Scientist: A lone tryptophan sits among the aromatic strand residues of our target, a cold shock family protein from Pseudomonadota. The binder is a nanobody, numbered sequentially.

Target: MTLGQSASHDYESPLRAAERQGRMAMPNGTVKWFNTTKGYGFIAPEGGGKDVFVHISAVEQAGLTGLSDDQKVTFDLIEGRDGRQMAGNLKPE

Starting binder: QVQLQESGGGLVQAGESLRLSCAASGGTSSIIFMGWFRQAPGKEREFVASILVDLGVTYAMDFVKGRFTISRDNSKNTLYLQMNSLKPEDTAVYYCAALVLRPGSSGAEEQLYWGQGTQVTVSS

Predicted complex (target, then binder):
Amino acid sequence: MTLGQSASHDYESPLRAAERQGRMAMPNGTVKWFNTTKGYGFIAPEGGGKDVFVHISAVEQAGLTGLSDDQKVTFDLIEGRDGRQMAGNLKPE
Amino acid sequence: QVQLQESGGGLVQAGESLRLSCAASGGTSSIIFMGWFRQAPGKEREFVASILVDLGVTYAMDFVKGRFTISRDNSKNTLYLQMNSLKPEDTAVYYCAALVLRPGSSGAEEQLYWGQGTQVTVSS
Repeated sequence: MTLGQSASHDYESPLRAAERQGRMAMPNGTVKWFNTTKGYGFIAPEGGGKDVFVHISAVEQAGLTGLSDDQKVTFDLIEGRDGRQMAGNLKPE
Repeated sequence: QVQLQESGGGLVQAGESLRLSCAASGGTSSIIFMGWFRQAPGKEREFVASILVDLGVTYAMDFVKGRFTISRDNSKNTLYLQMNSLKPEDTAVYYCAALVLRPGSSGAEEQLYWGQGTQVTVSS
């Protein structure tokens, strides 16, 4: 059993706003930390760059109850207003 | 600095409803999500529900799903928590929170701001 690989294979990205804004590239990353008590965490993208915010809703939509430190994932990179980035369509590797 | 002001708490009977409000001011364009937390006597503060500001995506913990609904008035930077079917176990100080992430910065530079809290007491 692995955390998180439950229902999302080949499924269209679940974040409604991401669909309206178009798809982003799907980088790989490693979970830096995720805190279920706070409802968010950060993913370090493979190859460097800024850590990417991940909200608990994206984790739930991936069929996961949380993320572990150092867990490998793939995700859509979604940009909001003012250039802020966040993760969507999360999949464990 | 983001400032948060909660209102709407009070004393109610089990089964009744309350609506909490949280008005946000100061630096509000940098808020990435807002949420509600609660702290019952003798317990740690716990996450209840949140909303992503730009995307409007909501999340609520299982212990309140179906009873509490989070929403936000984007034009007023005001967060709401509609609490229905209240139980004595919901008695707590409820805190509004806002997460600021500077535009273009890494997530390591996030800051979580808190309101002063509003008491909700549910008697049986």

Colleague: That is target Trp33, alongside Tyr40, Phe42, Phe53 and His55. Every structure and change in binding here is predicted, not measured.

Scientist: Binder Leu112 in CDR3 grazes target Tyr40. Does L112P leave predicted binding better or worse?

Colleague: Worse, with no reliable pose. So light a contact explains little, though proline may distort the loop.

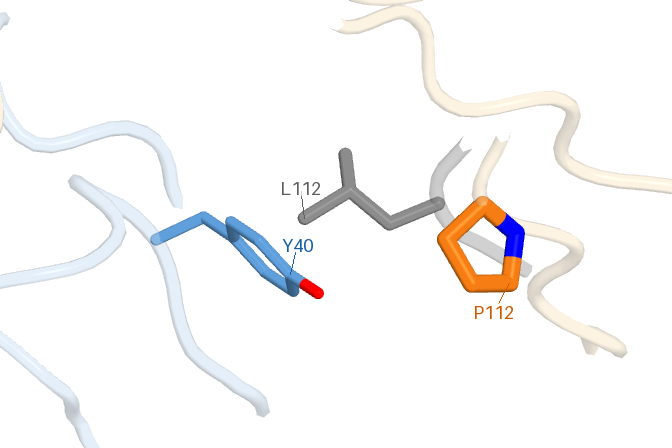
L112P overlaid on the earlier pose near Tyr40, with the old side chain gray, the new orange and target residues blue. Here and below, any dashes link polar atoms that lie close in one sampled model; some don't hold up in repeat predictions, and the text doesn't count them.

Scientist: In CDR1, Ser30 hydrogen-bonds through its backbone to target Arg84; in CDR2, Leu52 rests against target Phe53, His55 and Met86. What is the expected effect of S30D with L52I?

Colleague: Enhanced binding, making this the incumbent. Asp30 only brushes Arg84, while binder Ser29 takes up the backbone bond. Ile52 keeps His55 and Met86, and binder Phe33 reaches His55. Repacking may help, but neither substitution is isolated.

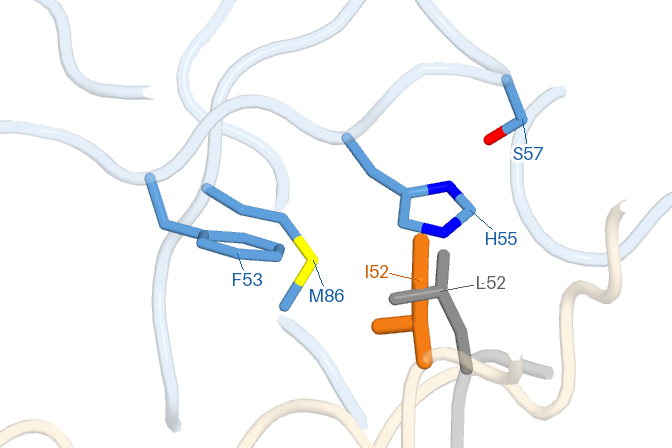
L52I with target Phe53, His55, Ser57 and Met86.

Scientist: Ile52 contacts target His55 and Met86, and CDR3's Gly107 skims target Trp33, Phe42 and Asp51. Would I regret ordering I52S with G107V?

Colleague: Probably; predicted binding is far worse, without a credible pose. Serine may leave a hydrophobic gap, or valine may crowd the loop.

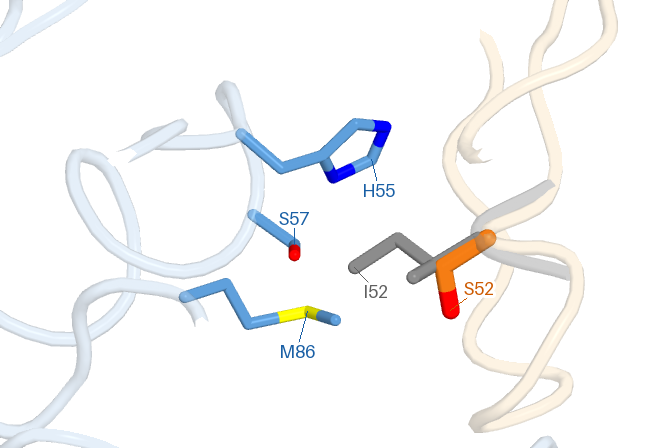
I52S overlaid on the earlier pose, with target His55, Ser57 and Met86.

Scientist: Asp30 brushes target Arg84, and Leu112 now leans on target Lys38. Does D30L with L112I compromise recognition?

Colleague: Yes, severely in the prediction, and no dependable pose emerges. Losing a negative charge near arginine could matter, as could changing the shape beside Lys38.

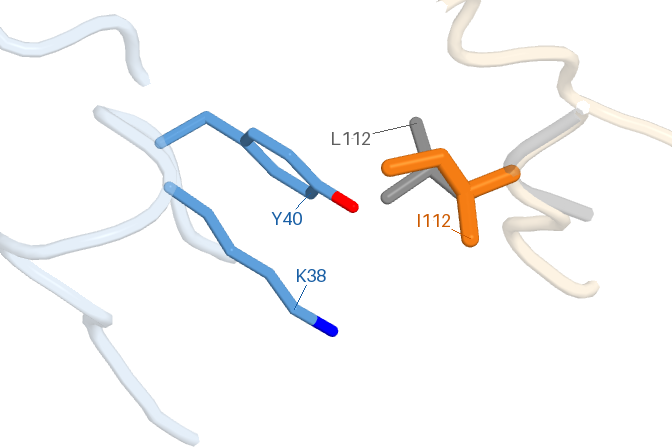
L112I overlaid on the earlier pose, with target Lys38 and Tyr40.

Scientist: CDR2's Asp54 lies along the target's Gly80 to Asp82 stretch and forms a salt bridge with Arg84. Tyr59 rests on target helix residues Ile56 and Glu60. Plainly, does D54L with Y59K help or harm?

Colleague: It harms predicted binding, leaving the pose uncertain. Leucine cannot make the salt bridge and lysine lacks the ring; either loss could be responsible.

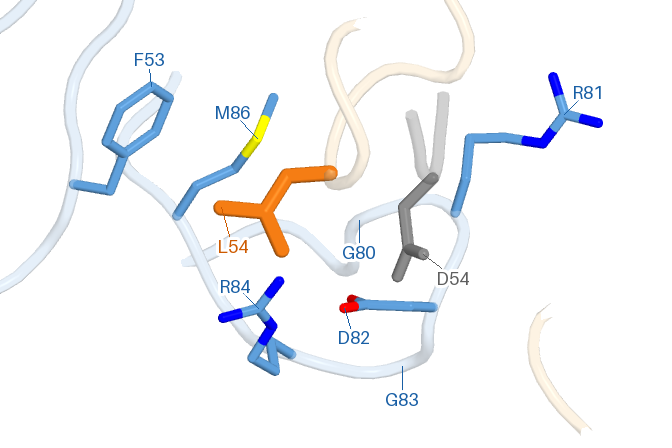
D54L with target Phe53, Gly80, Arg81, Asp82, Arg84 and Met86.

Scientist: Ser29's backbone bonds to target Arg84, CDR1's Phe33 meets target Tyr40, Phe53 and His55, and CDR3's Ser106 grazes target Asp51. With S29K, F33L and S106N, should we expect improvement?

Colleague: Yes, a large one, and this becomes the incumbent. Lys29 and Leu33 keep their predecessors' contacts, while Asn106 has no stable partner. Binder Asp54 gains a backbone-to-backbone bond with target Arg81, and Leu55 reaches target Gly80. Perhaps the smaller Leu33 lets the loops settle, but the three share the credit.

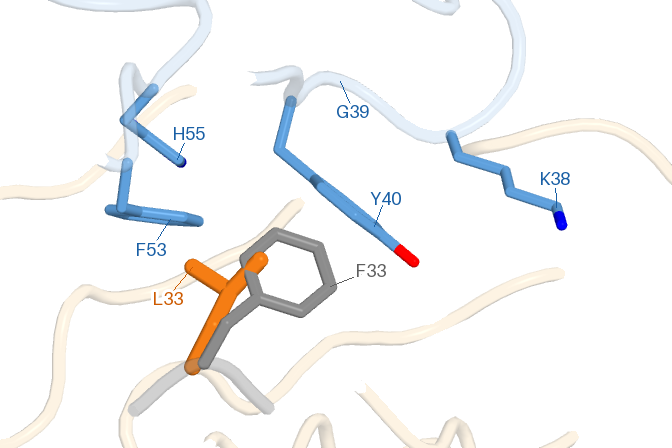
F33L with target Lys38, Gly39, Tyr40, Phe53 and His55.

Scientist: Lys29 bonds to target Arg84, Ile52 meets His55 and Met86, and CDR2's Leu55 covers target Ile78, Gly80 and Met86. Is K29S with I52L and L55P better or worse?

Colleague: Predicted to be far worse. Leu52 regains target Phe53 while binder Leu33 loses it. Ser29 scarcely reaches Arg84, Pro55 disengages, and binder Asp54 loses backbone bonds to target Arg81 and Asp82. Proline may bend CDR2 unfavorably.

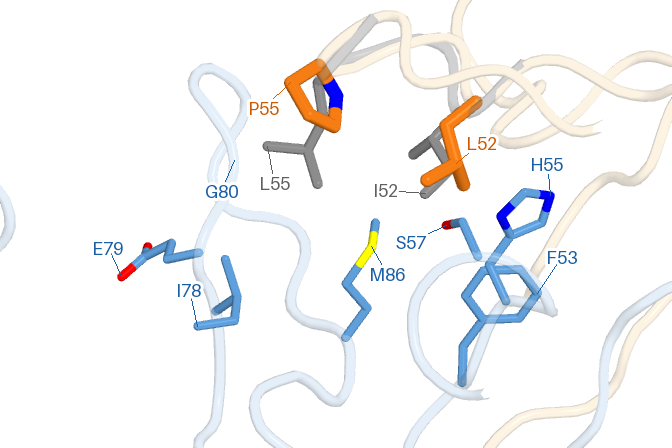
I52L and L55P with target Phe53, His55, Ile78, Gly80 and Met86.

Scientist: Leu33 and CDR3's Leu99 both press on target Tyr40 and Phe53, and Ala108 grazes target Asp51. What should L33W, L99V and A108R do?

Colleague: Greatly diminish predicted binding, with no trustworthy pose. Tryptophan may overfill the shared aromatic patch and valine fall short of it, though arginine could also contribute.

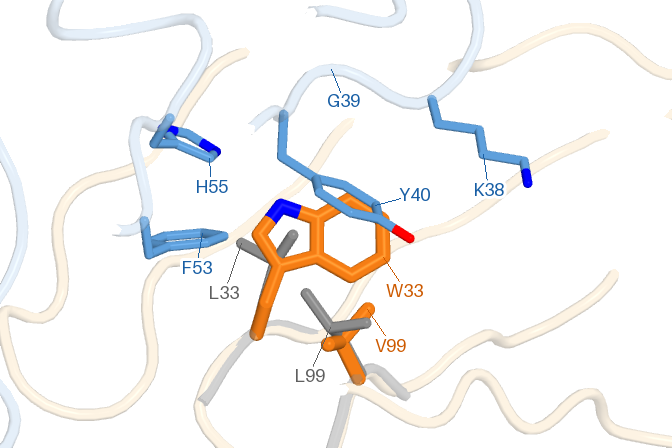
L33W and L99V overlaid on the earlier pose, with target Tyr40, Phe53 and His55.

Scientist: CDR1's Ile32 lies against target Phe53, Arg84 and Met86; Lys29 and Ile52 sit as before. Would I regret K29R, I32T and I52L?

Colleague: Probably; computed binding falls steeply. Thr32 hydrogen-bonds to Arg84 but gives up Met86, and Arg29 only skims Arg84. Again Leu52 touches Phe53 while Leu33 loses it, suggesting that these binder leucines compete for the ring.

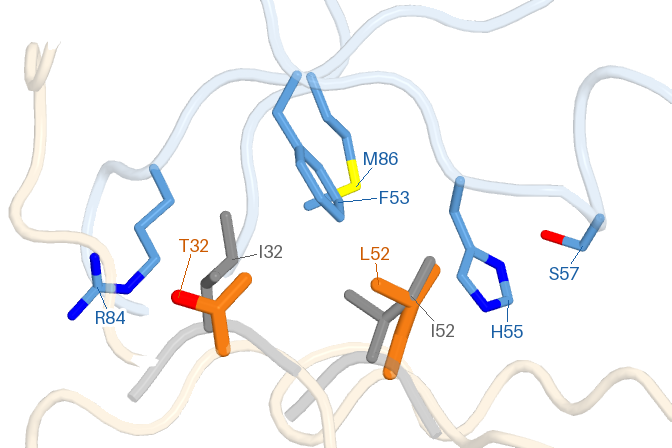
I52L and I32T with target Phe53, His55, Arg84 and Met86.

Scientist: CDR2's Val57 brushes target Ser57, Leu99 meets Tyr40 and Phe53, and CDR3's Leu101 rests on target Phe42. Do V57P, L99F and L101I compromise recognition?

Colleague: Yes, predicted recognition suffers badly and the pose is unresolved. The aromatic face may need leucine's particular shape, or proline may disturb CDR2.

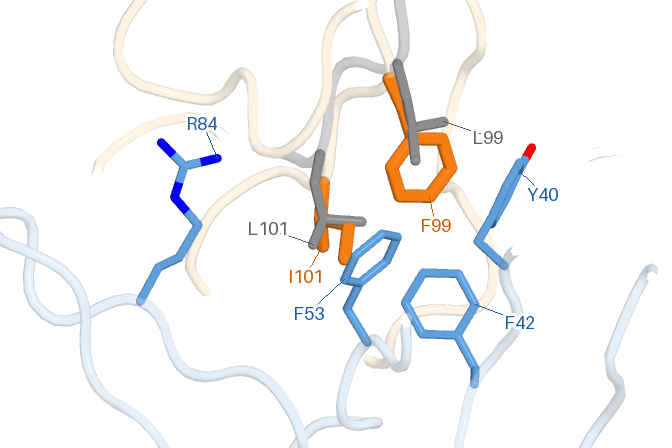
L101I and L99F with target Tyr40, Phe42 and Phe53.

Scientist: Ile52 meets His55 and Met86, and CDR3's Pro103 has no lasting contact. Glu110 lies across target Trp33, Tyr40 and Phe42, hydrogen-bonding to Tyr40. Do I52F, P103D and E110L help or harm?

Colleague: They greatly harm predicted binding, giving no convincing pose. Crowding at 52, a loosened loop and a lost hydrogen bond are all possible causes.

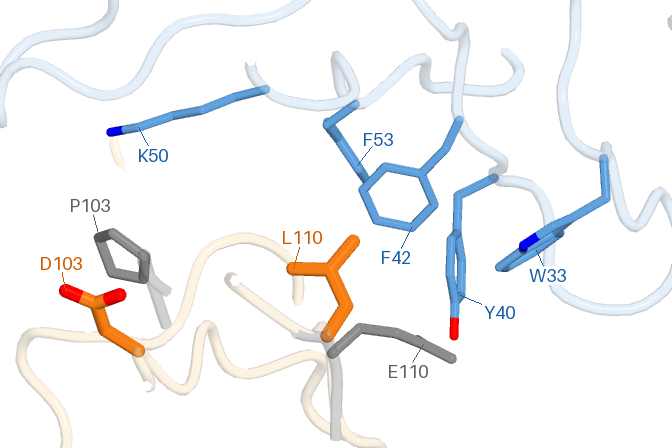
E110L and P103D overlaid on the earlier pose, with target Trp33, Tyr40, Phe42 and Lys50.

Scientist: If we introduce E110L alone, replacing that glutamate on the target's rings, should we expect improvement?

Colleague: No, expect a large decline, again without a reliable pose. This substitution is damaging by itself. Aromatic neighbors do not always favor a hydrophobic partner, and the polar tip probably matters here.

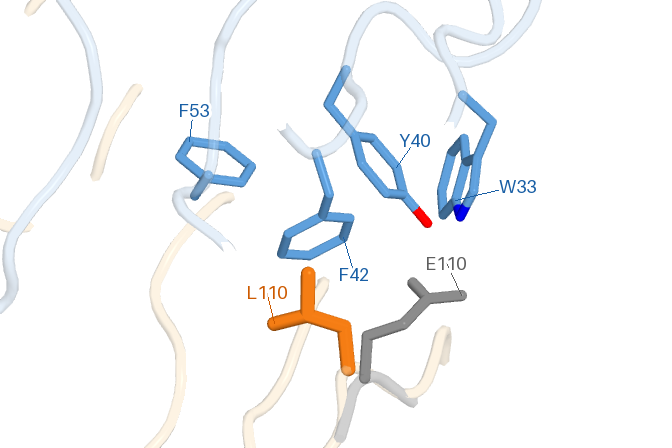
E110L overlaid on the earlier pose, with target Trp33, Tyr40, Phe42 and Phe53.

Scientist: Leu33 meets target Tyr40, Phe53 and His55, Tyr59 meets Ile56 and Glu60, and Gly107 grazes Lys50. Is L33I with Y59F and G107T better or worse?

Colleague: Worse, by prediction. Ile33 and Phe59 keep those partners, and Thr107 adds packing on target Phe42 and a hydrogen bond to Asp51. Binder Asp54 loses its backbone-to-backbone bond with Arg81, but the contacts don't clearly explain the decline.

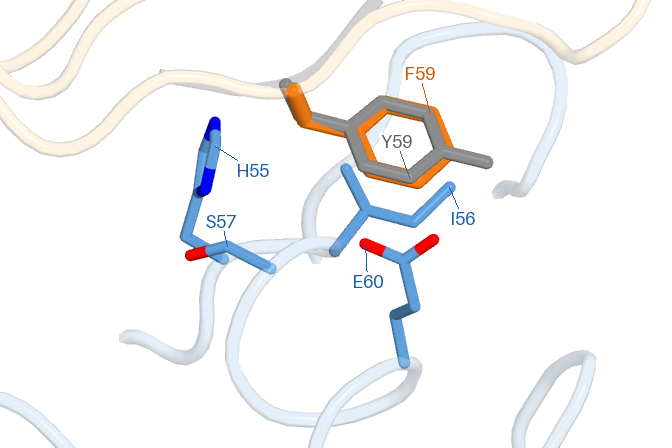
Y59F with target His55, Ile56, Ser57 and Glu60.

Scientist: Leu55 covers target Ile78, Gly80 and Met86. What is the expected effect of L55N?

Colleague: Enhanced binding, so it becomes the incumbent. Asn55 only brushes Met86. Binder Asp54, however, exchanges backbone bonds for a salt bridge with target Arg81 and escapes the like charge of Asp82. That better charge pairing plausibly outweighs the lost packing.

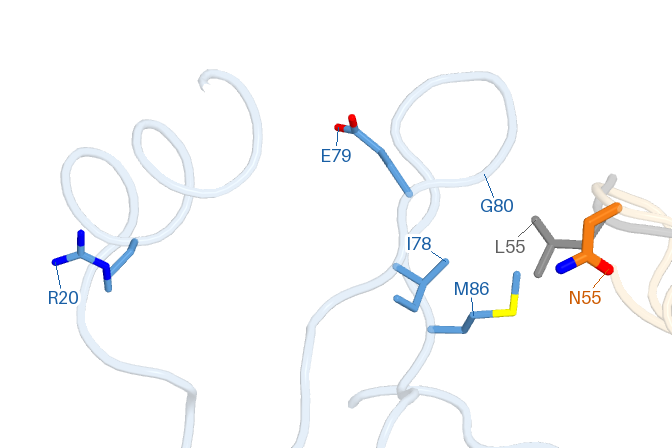
L55N with target Arg20, Ile78, Glu79, Gly80 and Met86.

Scientist: Leu33 still sits against target Tyr40, Phe53 and His55, and Ala108 skims target Lys32 and Asp51. Would I regret L33K with A108Q?

Colleague: Probably; modelled binding is far worse, with no settled pose. Burying lysine's charge among those rings is likely costly, although glutamine's part is unknown.

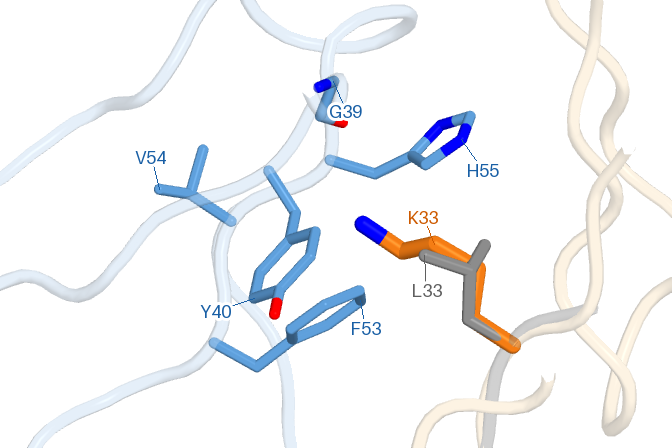
L33K overlaid on the earlier pose, with target Tyr40, Phe53 and His55.

Scientist: CDR2's Ser50 hydrogen-bonds to target His55. Asp54 forms salt bridges with target Arg81 and Arg84 and bonds to Arg81's backbone. Does S50T with D54E compromise recognition?

Colleague: Yes, heavily in the prediction, and no firm pose results. Both keep their chemistry but grow by a carbon, so at least one position seems sensitive to size.

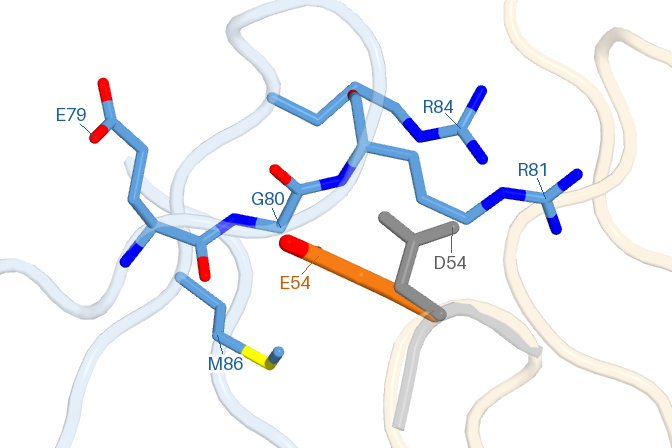
D54E overlaid on the earlier pose, with target Gly80, Arg81, Arg84 and Met86.

Scientist: Does D54I alone, replacing the aspartate between those target arginines, help or harm?

Colleague: It greatly harms predicted binding. Ile54 touches target Gly80 and Met86 but cannot form salt bridges, and CDR1's backbone bonding to Arg84 shifts from Lys29 to Asp30 and Ile31. Packing apparently cannot replace the charge.

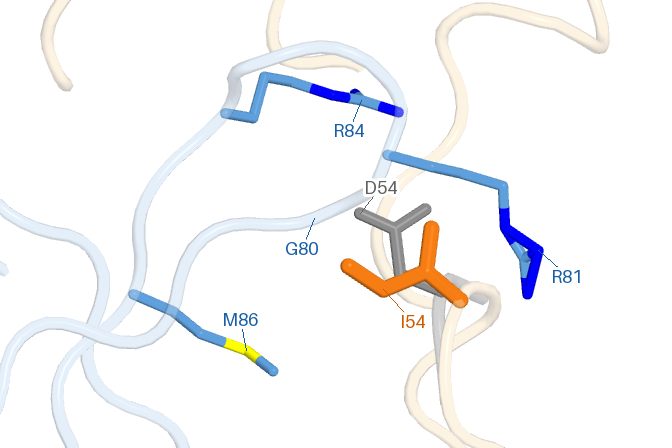
D54I with target Gly80, Arg81, Arg84 and Met86.

Scientist: If D54V puts a smaller side chain in place of that bridging aspartate, should we expect improvement?

Colleague: No, expect a large decline. Val54 rests against target Gly80 and Asp82, the salt bridges vanish, and Lys29 again loses its bond to Arg84. Missing charge, more than bulk, seems to be the problem.

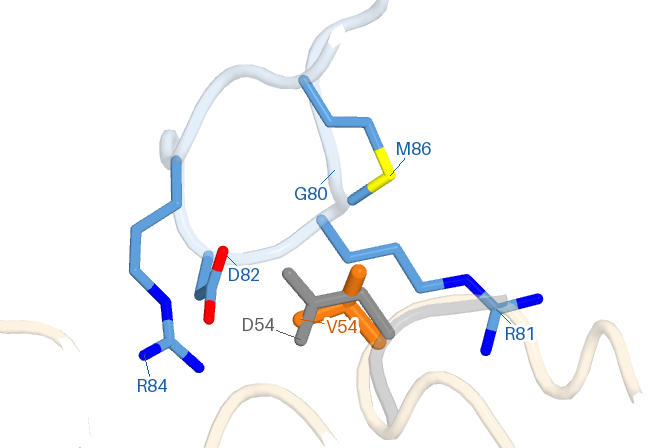
D54V with target Gly80, Arg81, Asp82, Arg84 and Met86.

Scientist: Which design is best overall?

Colleague: The one carrying S29K, S30D, F33L, L52I, L55N and S106N. It is predicted to bind far better than the starting binder, with a confidently modelled interface.

Final binder: QVQLQESGGGLVQAGESLRLSCAASGGTKDIILMGWFRQAPGKEREFVASIIVDNGVTYAMDFVKGRFTISRDNSKNTLYLQMNSLKPEDTAVYYCAALVLRPGSNGAEEQLYWGQGTQVTVSS

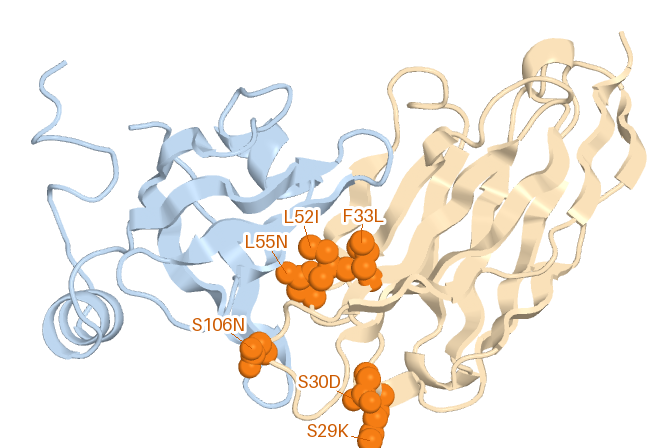
The final complex, with the target pale blue, the binder pale orange and the substituted side chains as orange spheres.

Scientist: What does this target want from a binder?

Colleague: The predictions favor aliphatic side chains on its aromatic face: binder Leu33 and Leu99 on Tyr40 and Phe53, Ile32 on Phe53, Leu101 on Phe42, and Ile52 on His55 and Met86. These positions were only varied in combinations, so their individual preferences are tentative.

Single substitutions give firmer support to binder Asp54 between target Arg81 and Arg84, asparagine over leucine at 55, and glutamate over leucine at 110. Around them, the favored design keeps Ser50 bonded to target His55, Lys29's backbone bonded to Arg84, Tyr59 and framework Lys65 at Glu60, and Phe37, Phe47 and Leu112 against Lys38.

The predictions argue against hydrophobic replacements at 54 or 110 and, less certainly, against new loop prolines, charge or great bulk at 33, and leucine at 52 alongside Leu33. Extra contacts alone do not assure better predicted binding.